Designing a minibinder for a PilZ domain-containing protein

The target is a PilZ domain-containing protein from unclassified Betaproteobacteria.

Target sequence: MRNRELRGEARISVRQRGTLKAEIDWFPCLIQDMSGSGFLVLCSREVVVGQVLDFRCELFPGKRLECKIEVRHVSDAGVGTRIVEIDQRGADLCQLYLQEQYSERLNRSG

Starting binder sequence: MRKLSKKEKKQLKKAYKKLVKILKKYLGKEITKKEIEEIIKLLEKNGYENIQVGEDDGNIYAFFDDDKNVLFMLAFDKKTLKIYNIGNLMQPIQ

Predicted starting complex, target first:
């Protein structure tokens, strides 16, 4: 099952900790940026294009995003991913987080 | 994802060994909720920073940074009550 792709959305630089799971083990990752459709992450394990991973990140205290991501690109900058499975709660949480990040950047610029 | 240099690989190994020594008492045993709190205080005492504890359906995670820009994650299995993974990641320099 696939979520709707949200192309053209701006990416927000963040520094959030998360976890990835390939089979049975969770391992840490660091989210470098995100949008409504995906994440750029750093992780300790090698991954390959096309691999689907479970992803979890506490975006707000006590409120955890859970979704599946697919590896799209692997480069020196990190692992580019897209969200391929997310429920409505997770999608709403992502949108709320991104809206708050956009608002914070506008206030500092203003 | 960029490859780690020889220096960075050596730094990660040193950081991992240091953490294992600090946590020696807790490795390989069942850990109570009180002992999780003891581990957090021990990490603070040993200079680890930005400690964040979270959980999911089967795990408790503790994330923290050392003084060499290494992100650590301790994973606790809620079923076995043991630390089953110590993950690390060299963070990019600002």

All structures and binding outcomes here are computer predictions, not measurements.

Following E55V, how does the binder compare with the starting design? It is predicted to bind far worse, and the change is dropped. The binder's E55, in its first strand, hydrogen bonds through its backbone to the target's R64. With valine, the complex has no reliable arrangement. Valine keeps the same backbone groups, so that contact does not explain the loss.

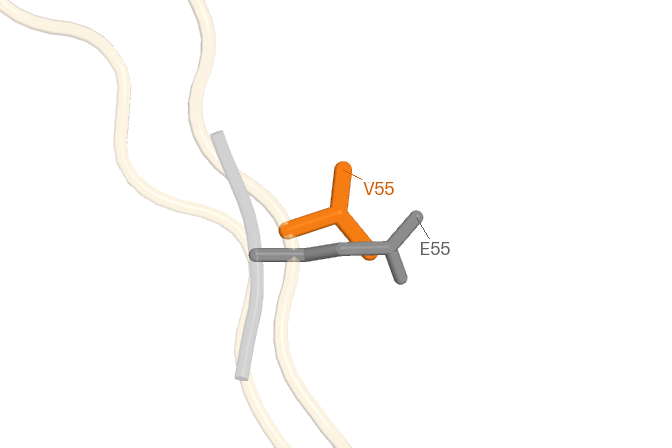
E55V, with no target residue near enough to draw; close-ups show old side chains in gray, new ones in orange and target residues in blue. Throughout, dashed lines are the polar contacts of just the one model drawn; the text follows the consensus of the predictions, so the two can differ.

What does F63T do to the interaction? It greatly loosens the predicted interaction and is set aside. F63, in the binder's second strand, rests against the target's R17 and T19, whereas the variant finds no dependable placement. Threonine is probably too small to cover the surface that the ring does.

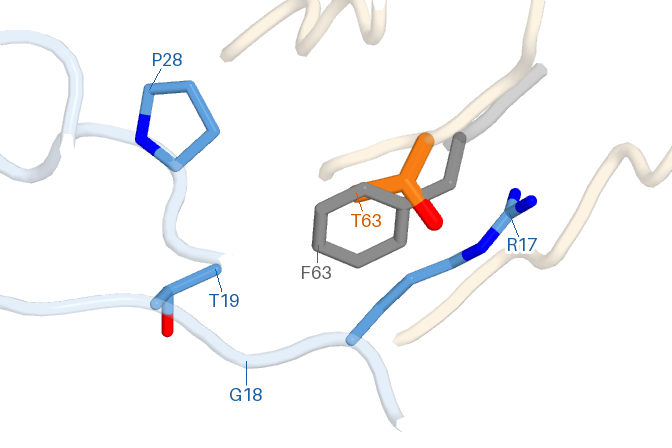
F63T beside the target's R17, G18, T19 and P28.

Is it true that the L89D variant binds more poorly than the running best? Yes, it is predicted to bind far more poorly, so leucine stays. From the binder's fourth strand, L89 nestles among the target's C29, L42, C43 and S44. Aspartate leaves the docking uncertain, plausibly because burying a charge in this largely nonpolar patch is costly.

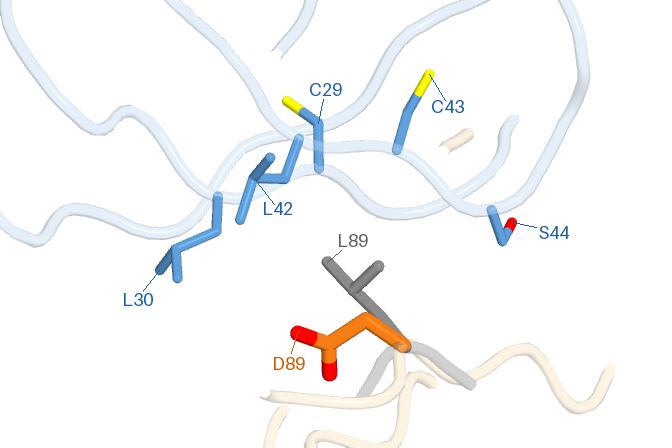
L89D with the target's C29, L30, L42, C43 and S44.

Are N69W, N88Q and Q91Y together favorable for binding? No, they are predicted to be unfavorable, and none is kept. The binder's loop residue Q91 hydrogen bonds to the target's R15 and lies against L30; tyrosine touches both but loses the bond. In the binder's strands, W69 gives up a faint contact with the target's R15, while Q88 grazes P28 and S44 as asparagine did. The binder's M1 also leaves the target's L42 and C43, and its R2 loses a backbone bond to D76. The blame cannot be pinned on one change.

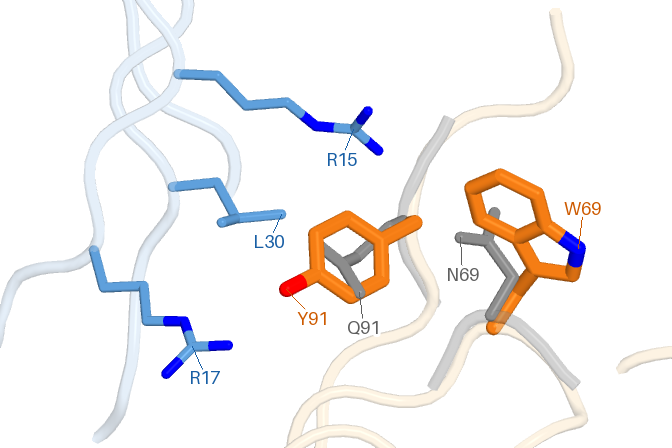
Q91Y and N69W near the target's R15, R17 and L30.

Do D56L, Y61L and L89I tend to improve or spoil binding? They spoil predicted binding badly and are discarded. In the running best, the binder's D56 forms a salt bridge with the target's R56, its Y61 lies on T19 and W26, and its L89 fills the patch around C29. The variant has no trustworthy bound position. Losing the charge, losing the ring or reshaping the leucine could each contribute.

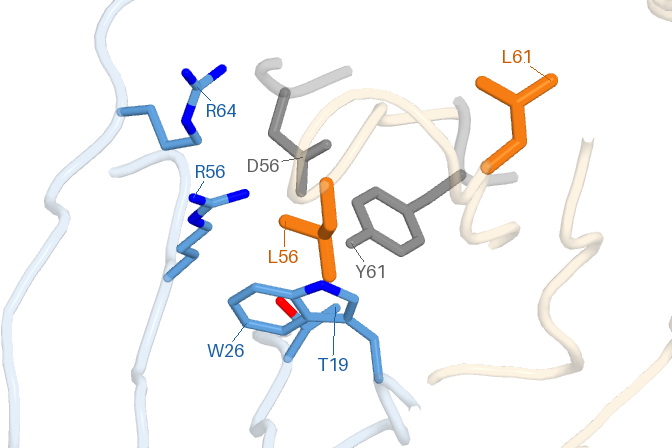
D56L and Y61L with the target's T19, W26, R56 and R64.

Is the A75H variant a stronger or weaker binder than the running best? It is predicted to be stronger and becomes the running best. Alanine, in the binder's third strand, makes no lasting contact, but histidine reaches the target's W26. Contact between their rings is a likely source of the gain. The surroundings shift too: the binder's Y61 leaves the target's T19 and W26 to hydrogen bond with E58, its D56 stops packing against R56, and its D57 approaches the like-charged E66.

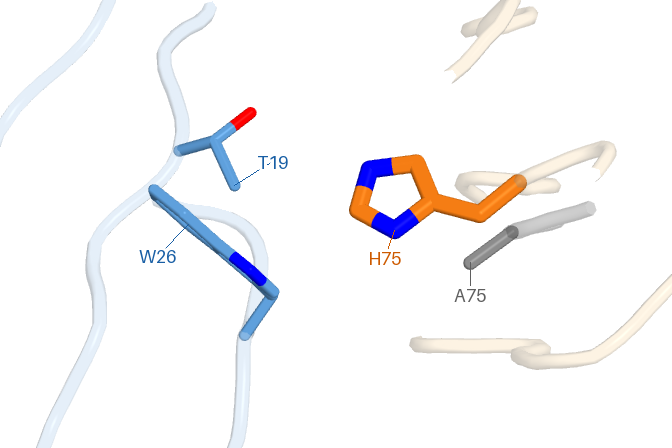
A75H beside the target's T19 and W26.

Following D65E, L71M and L89Y, how does the binder compare with the running best? It is expected to bind far worse, and the changes are left behind. The binder's D65 makes a salt bridge with the target's R17, and its L71 leans on the same arginine, while its L89 touches C29, C43 and S44. No convincing complex forms afterward. Longer side chains might disturb the fit around R17, or tyrosine might crowd the leucine's site; this step cannot distinguish them.

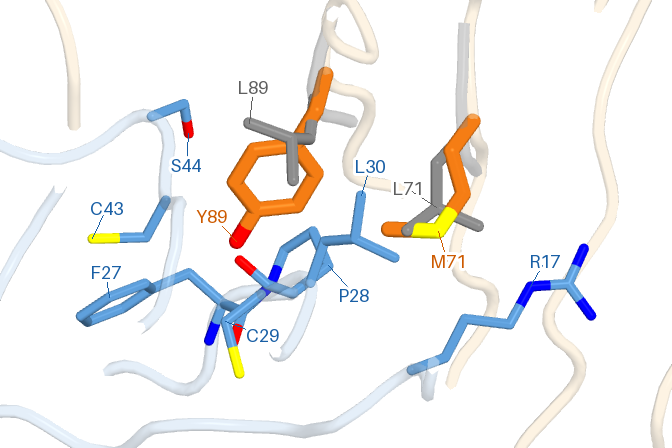
L89Y and L71M with target residues including R17, C29, C43 and S44.

What does Y61F do to the interaction? It sharply loosens the modelled interaction and is not kept. In this running best, the binder's Y61 hydrogen bonds to the target's E58. Phenylalanine lacks the hydroxyl and makes no stable contact. The binder's D56 also loses its salt bridge to the target's R56 and its contact with R64, and its M1 leaves G78. The hydroxyl seems to matter in this arrangement, where the ring is not resting on the target's T19 and W26.

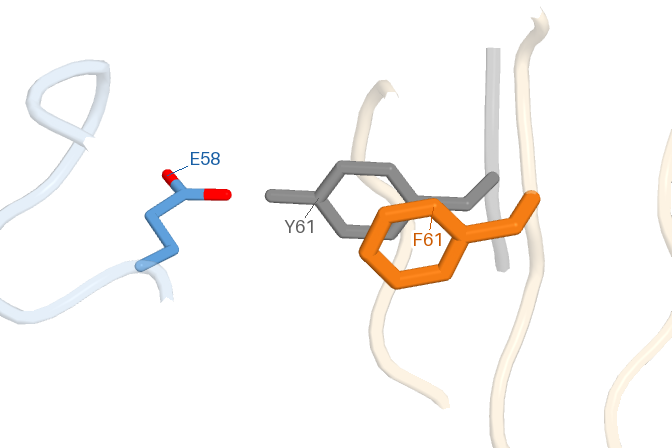
Y61F beside the target's E58.

Is it true that M1D, F64M and M73K make a poorer binder? Yes, a far poorer one by prediction, so the running best stands. The binder's M1 lies against the target's L42, C43 and G78, with a backbone bond to S75. Its M73 covers the target's T19, F27 and P28, while its F64 only brushes R17. The variant has no well-defined docking. Putting charges in place of the methionines probably suits these mostly nonpolar surfaces poorly, although no change is tested alone.

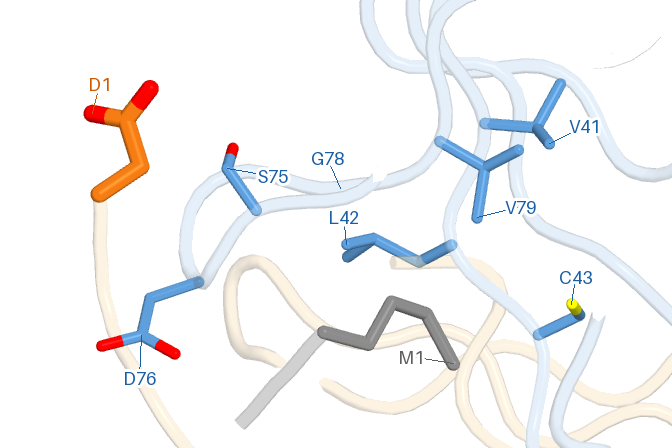
M1D with target residues including L42, C43, S75 and G78.

Are E55I, F63Y and N88S favorable for binding? No, they are predicted to be highly unfavorable and are dropped. Beforehand, the binder's E55 and N88 make backbone hydrogen bonds to the target's R64 and S44, respectively, and its F63 sits on R17 and G18. Afterward, the binder cannot be placed with confidence. Positions 55 and 63 have each proved sensitive alone, so either could be responsible, and N88S cannot be judged separately.

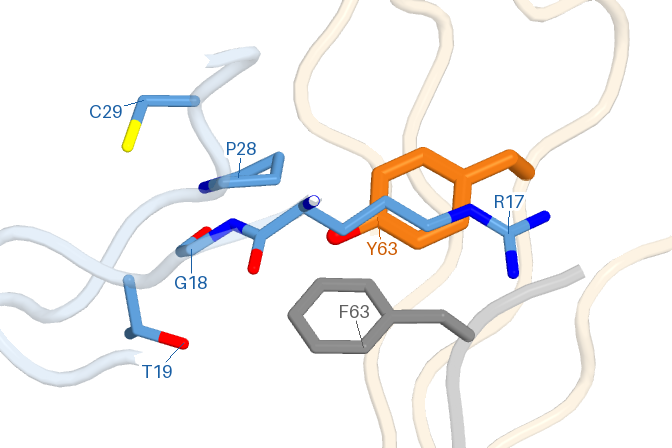
F63Y with the target's R17, G18, T19, P28 and C29.

Does G54M tend to improve or spoil binding? It improves predicted binding and is carried forward alongside A75H. Glycine, in the binder's first strand, scarcely reaches the target's E58. Methionine spreads across the target's R56, C57, E58 and R64, and its flexible side chain likely suits the nonpolar stems of the charged residues there. The binder's Y61 trades its bond to the target's E58 for renewed packing on T19 and W26, and its M73 now reaches W26 too. The binder's D57 moves away from the target's E66, though its M1 loses touch with G78.

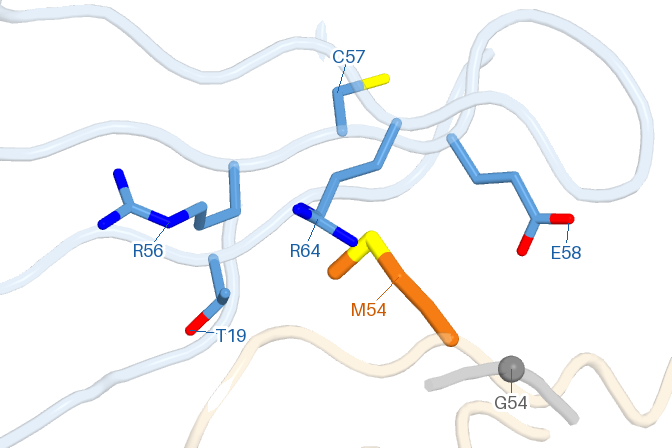
G54M with the target's T19, R56, C57, E58 and R64.

Is the H75Y variant stronger or weaker than the running best? It is predicted to be much weaker, so histidine stays. Both residues pack against the target's W26, and tyrosine even adds a hydrogen bond to that residue's backbone. The contacts do not account for the loss, but they show that an extra bond need not improve a design.

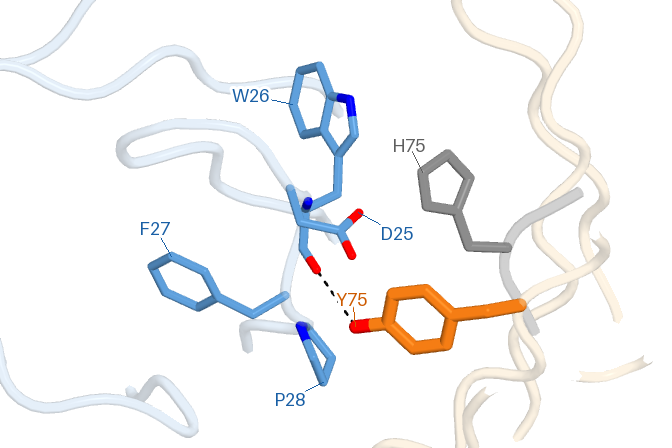
H75Y beside the target's D25, W26, F27 and P28.

Following E55Y, how does the binder compare with the running best? Its predicted binding is far worse, and glutamate is retained. The binder's E55 again offers a backbone bond to the target's R64, and its replacement again leaves no reliable complex. Valine, isoleucine and tyrosine all remove a negative charge, which may matter to the binder's own structure or its attraction to the target, but the contacts do not settle this.

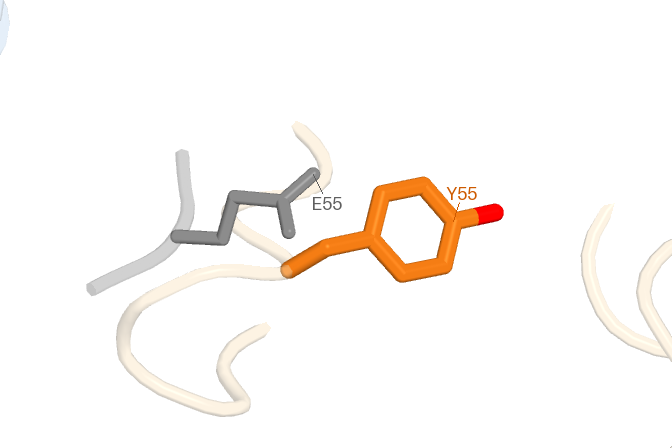
E55Y, with no target residue close enough to be drawn.

What do E49K, V53I and Y61F do to the interaction? Together they tighten the predicted interaction and join the running best. The binder's loop position 49 has no persistent contact either way, and I53 skims the target's E58 as valine did. F61 lies on the target's T19 and W26, like the tyrosine it replaces. Elsewhere, the binder's Q52 gains a hydrogen bond to the target's E58, its F63 reaches T19, and the backbone of its P92 bonds to R15.

Y61F was very harmful earlier, when the tyrosine bonded to the target's E58. Since G54M, the ring has been packing instead, which may make the hydroxyl dispensable. Still, no single change can be credited with this gain.

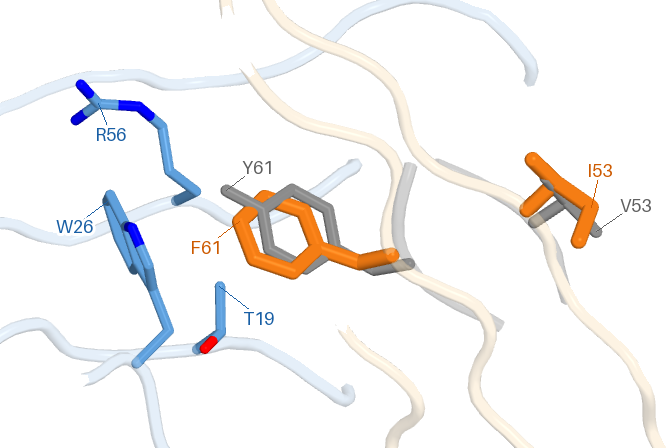
Y61F and V53I near the target's T19, W26 and R56.

Is it true that F63T binds more poorly than this running best? Yes, its predicted binding is far poorer, and phenylalanine stays. The binder's F63 spans the target's R17, G18 and T19, whereas threonine only grazes T19. The binder's M1 loses contact with the target's C43 and its bond to S75, and its Q52 loses a bond to R17. New packing of the binder's N50 on the target's R17, and of its D56 on W26, does not compensate. As before, the broad ring appears to be needed.

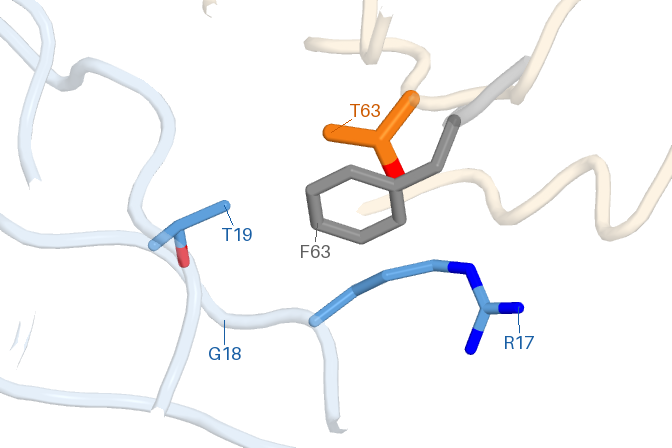
F63T beside the target's R17, G18 and T19.

Is I51Y a favorable change for binding? It is predicted to be neutral and is not adopted. At this loop position in the binder, isoleucine and tyrosine both only brush the target's R17, so the ring seems to find nothing extra to cover. The binder's F63 loses contact with the target's T19 at little apparent cost.

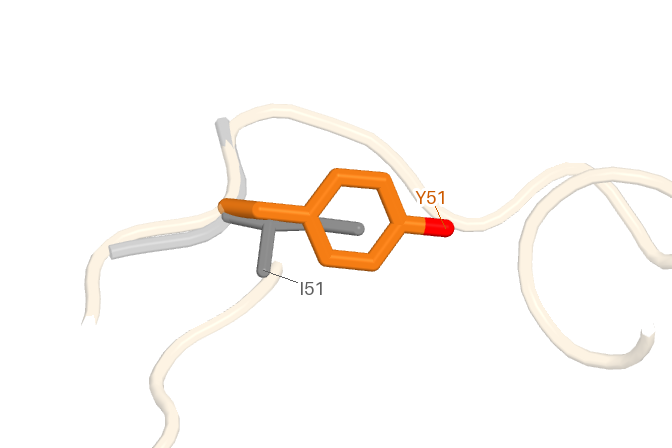
I51Y, with no target residue within drawing range.

Does G87R tend to improve or spoil binding? It seems to do neither in the prediction, and the running best is unchanged. Glycine, in the binder's fourth strand, hardly meets the target's P28. Arginine packs against it and forms a salt bridge with the target's D25, but also approaches the positively charged R45. The binder's N85 meanwhile loses its bond to the backbone of the target's W26. These gains and losses may cancel.

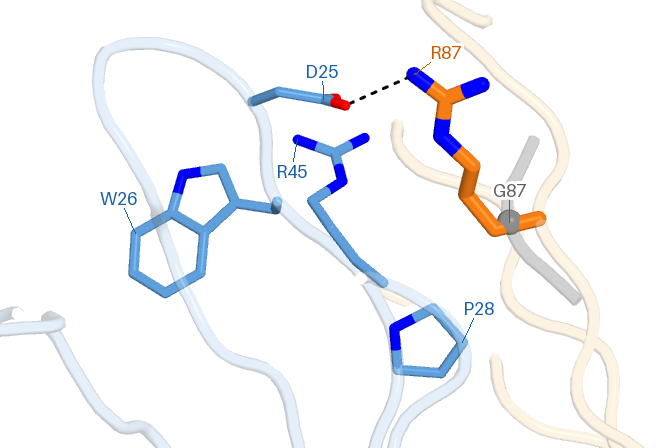
G87R with the target's D25, W26, P28 and R45.

Which design is best overall? It is the one carrying E49K, V53I, G54M, Y61F and A75H. It is predicted to bind far better than the starting design, with a confidently modelled interface.

Final binder sequence: MRKLSKKEKKQLKKAYKKLVKILKKYLGKEITKKEIEEIIKLLEKNGYKNIQIMEDDGNIFAFFDDDKNVLFMLHFDKKTLKIYNIGNLMQPIQ

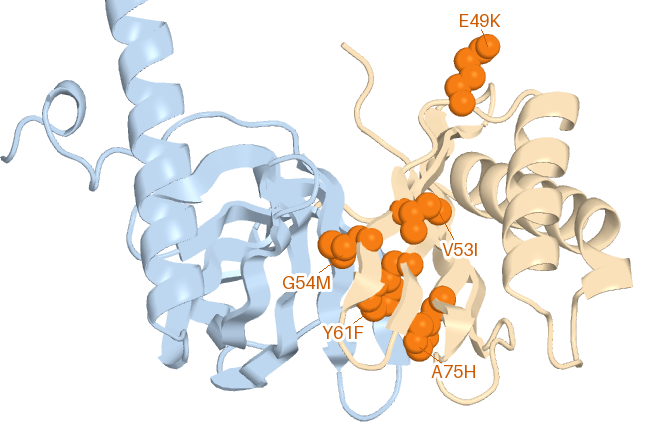
The final complex, with the target in pale blue, the binder in pale orange and side chains that differ from the start as orange spheres.

What does this target want from a binder? The predictions favor broad side-chain packing along the binder's strands: methionine at 54 across the target's R56, C57, E58 and R64, phenylalanine at 63 over R17, G18 and T19, and histidine at 75 against W26. An aromatic ring at binder position 61 covers the target's T19 and W26, with the need for a hydroxyl apparently depending on its surroundings. Leucine at 89 suits the patch around the target's C29 and C43, and glutamate at 55 is worth keeping, though the reason is unclear.

Less directly, the predictions favor keeping the binder's nonpolar M1, L71 and M73, and its D56 and D65 paired with the target's R56 and R17, all of which were changed only in groups. They argue against threonine at 63, tyrosine at 75, a charge at 89, and valine or tyrosine at 55. Extra bulk at 51 or an added salt bridge at 87 brings no predicted benefit.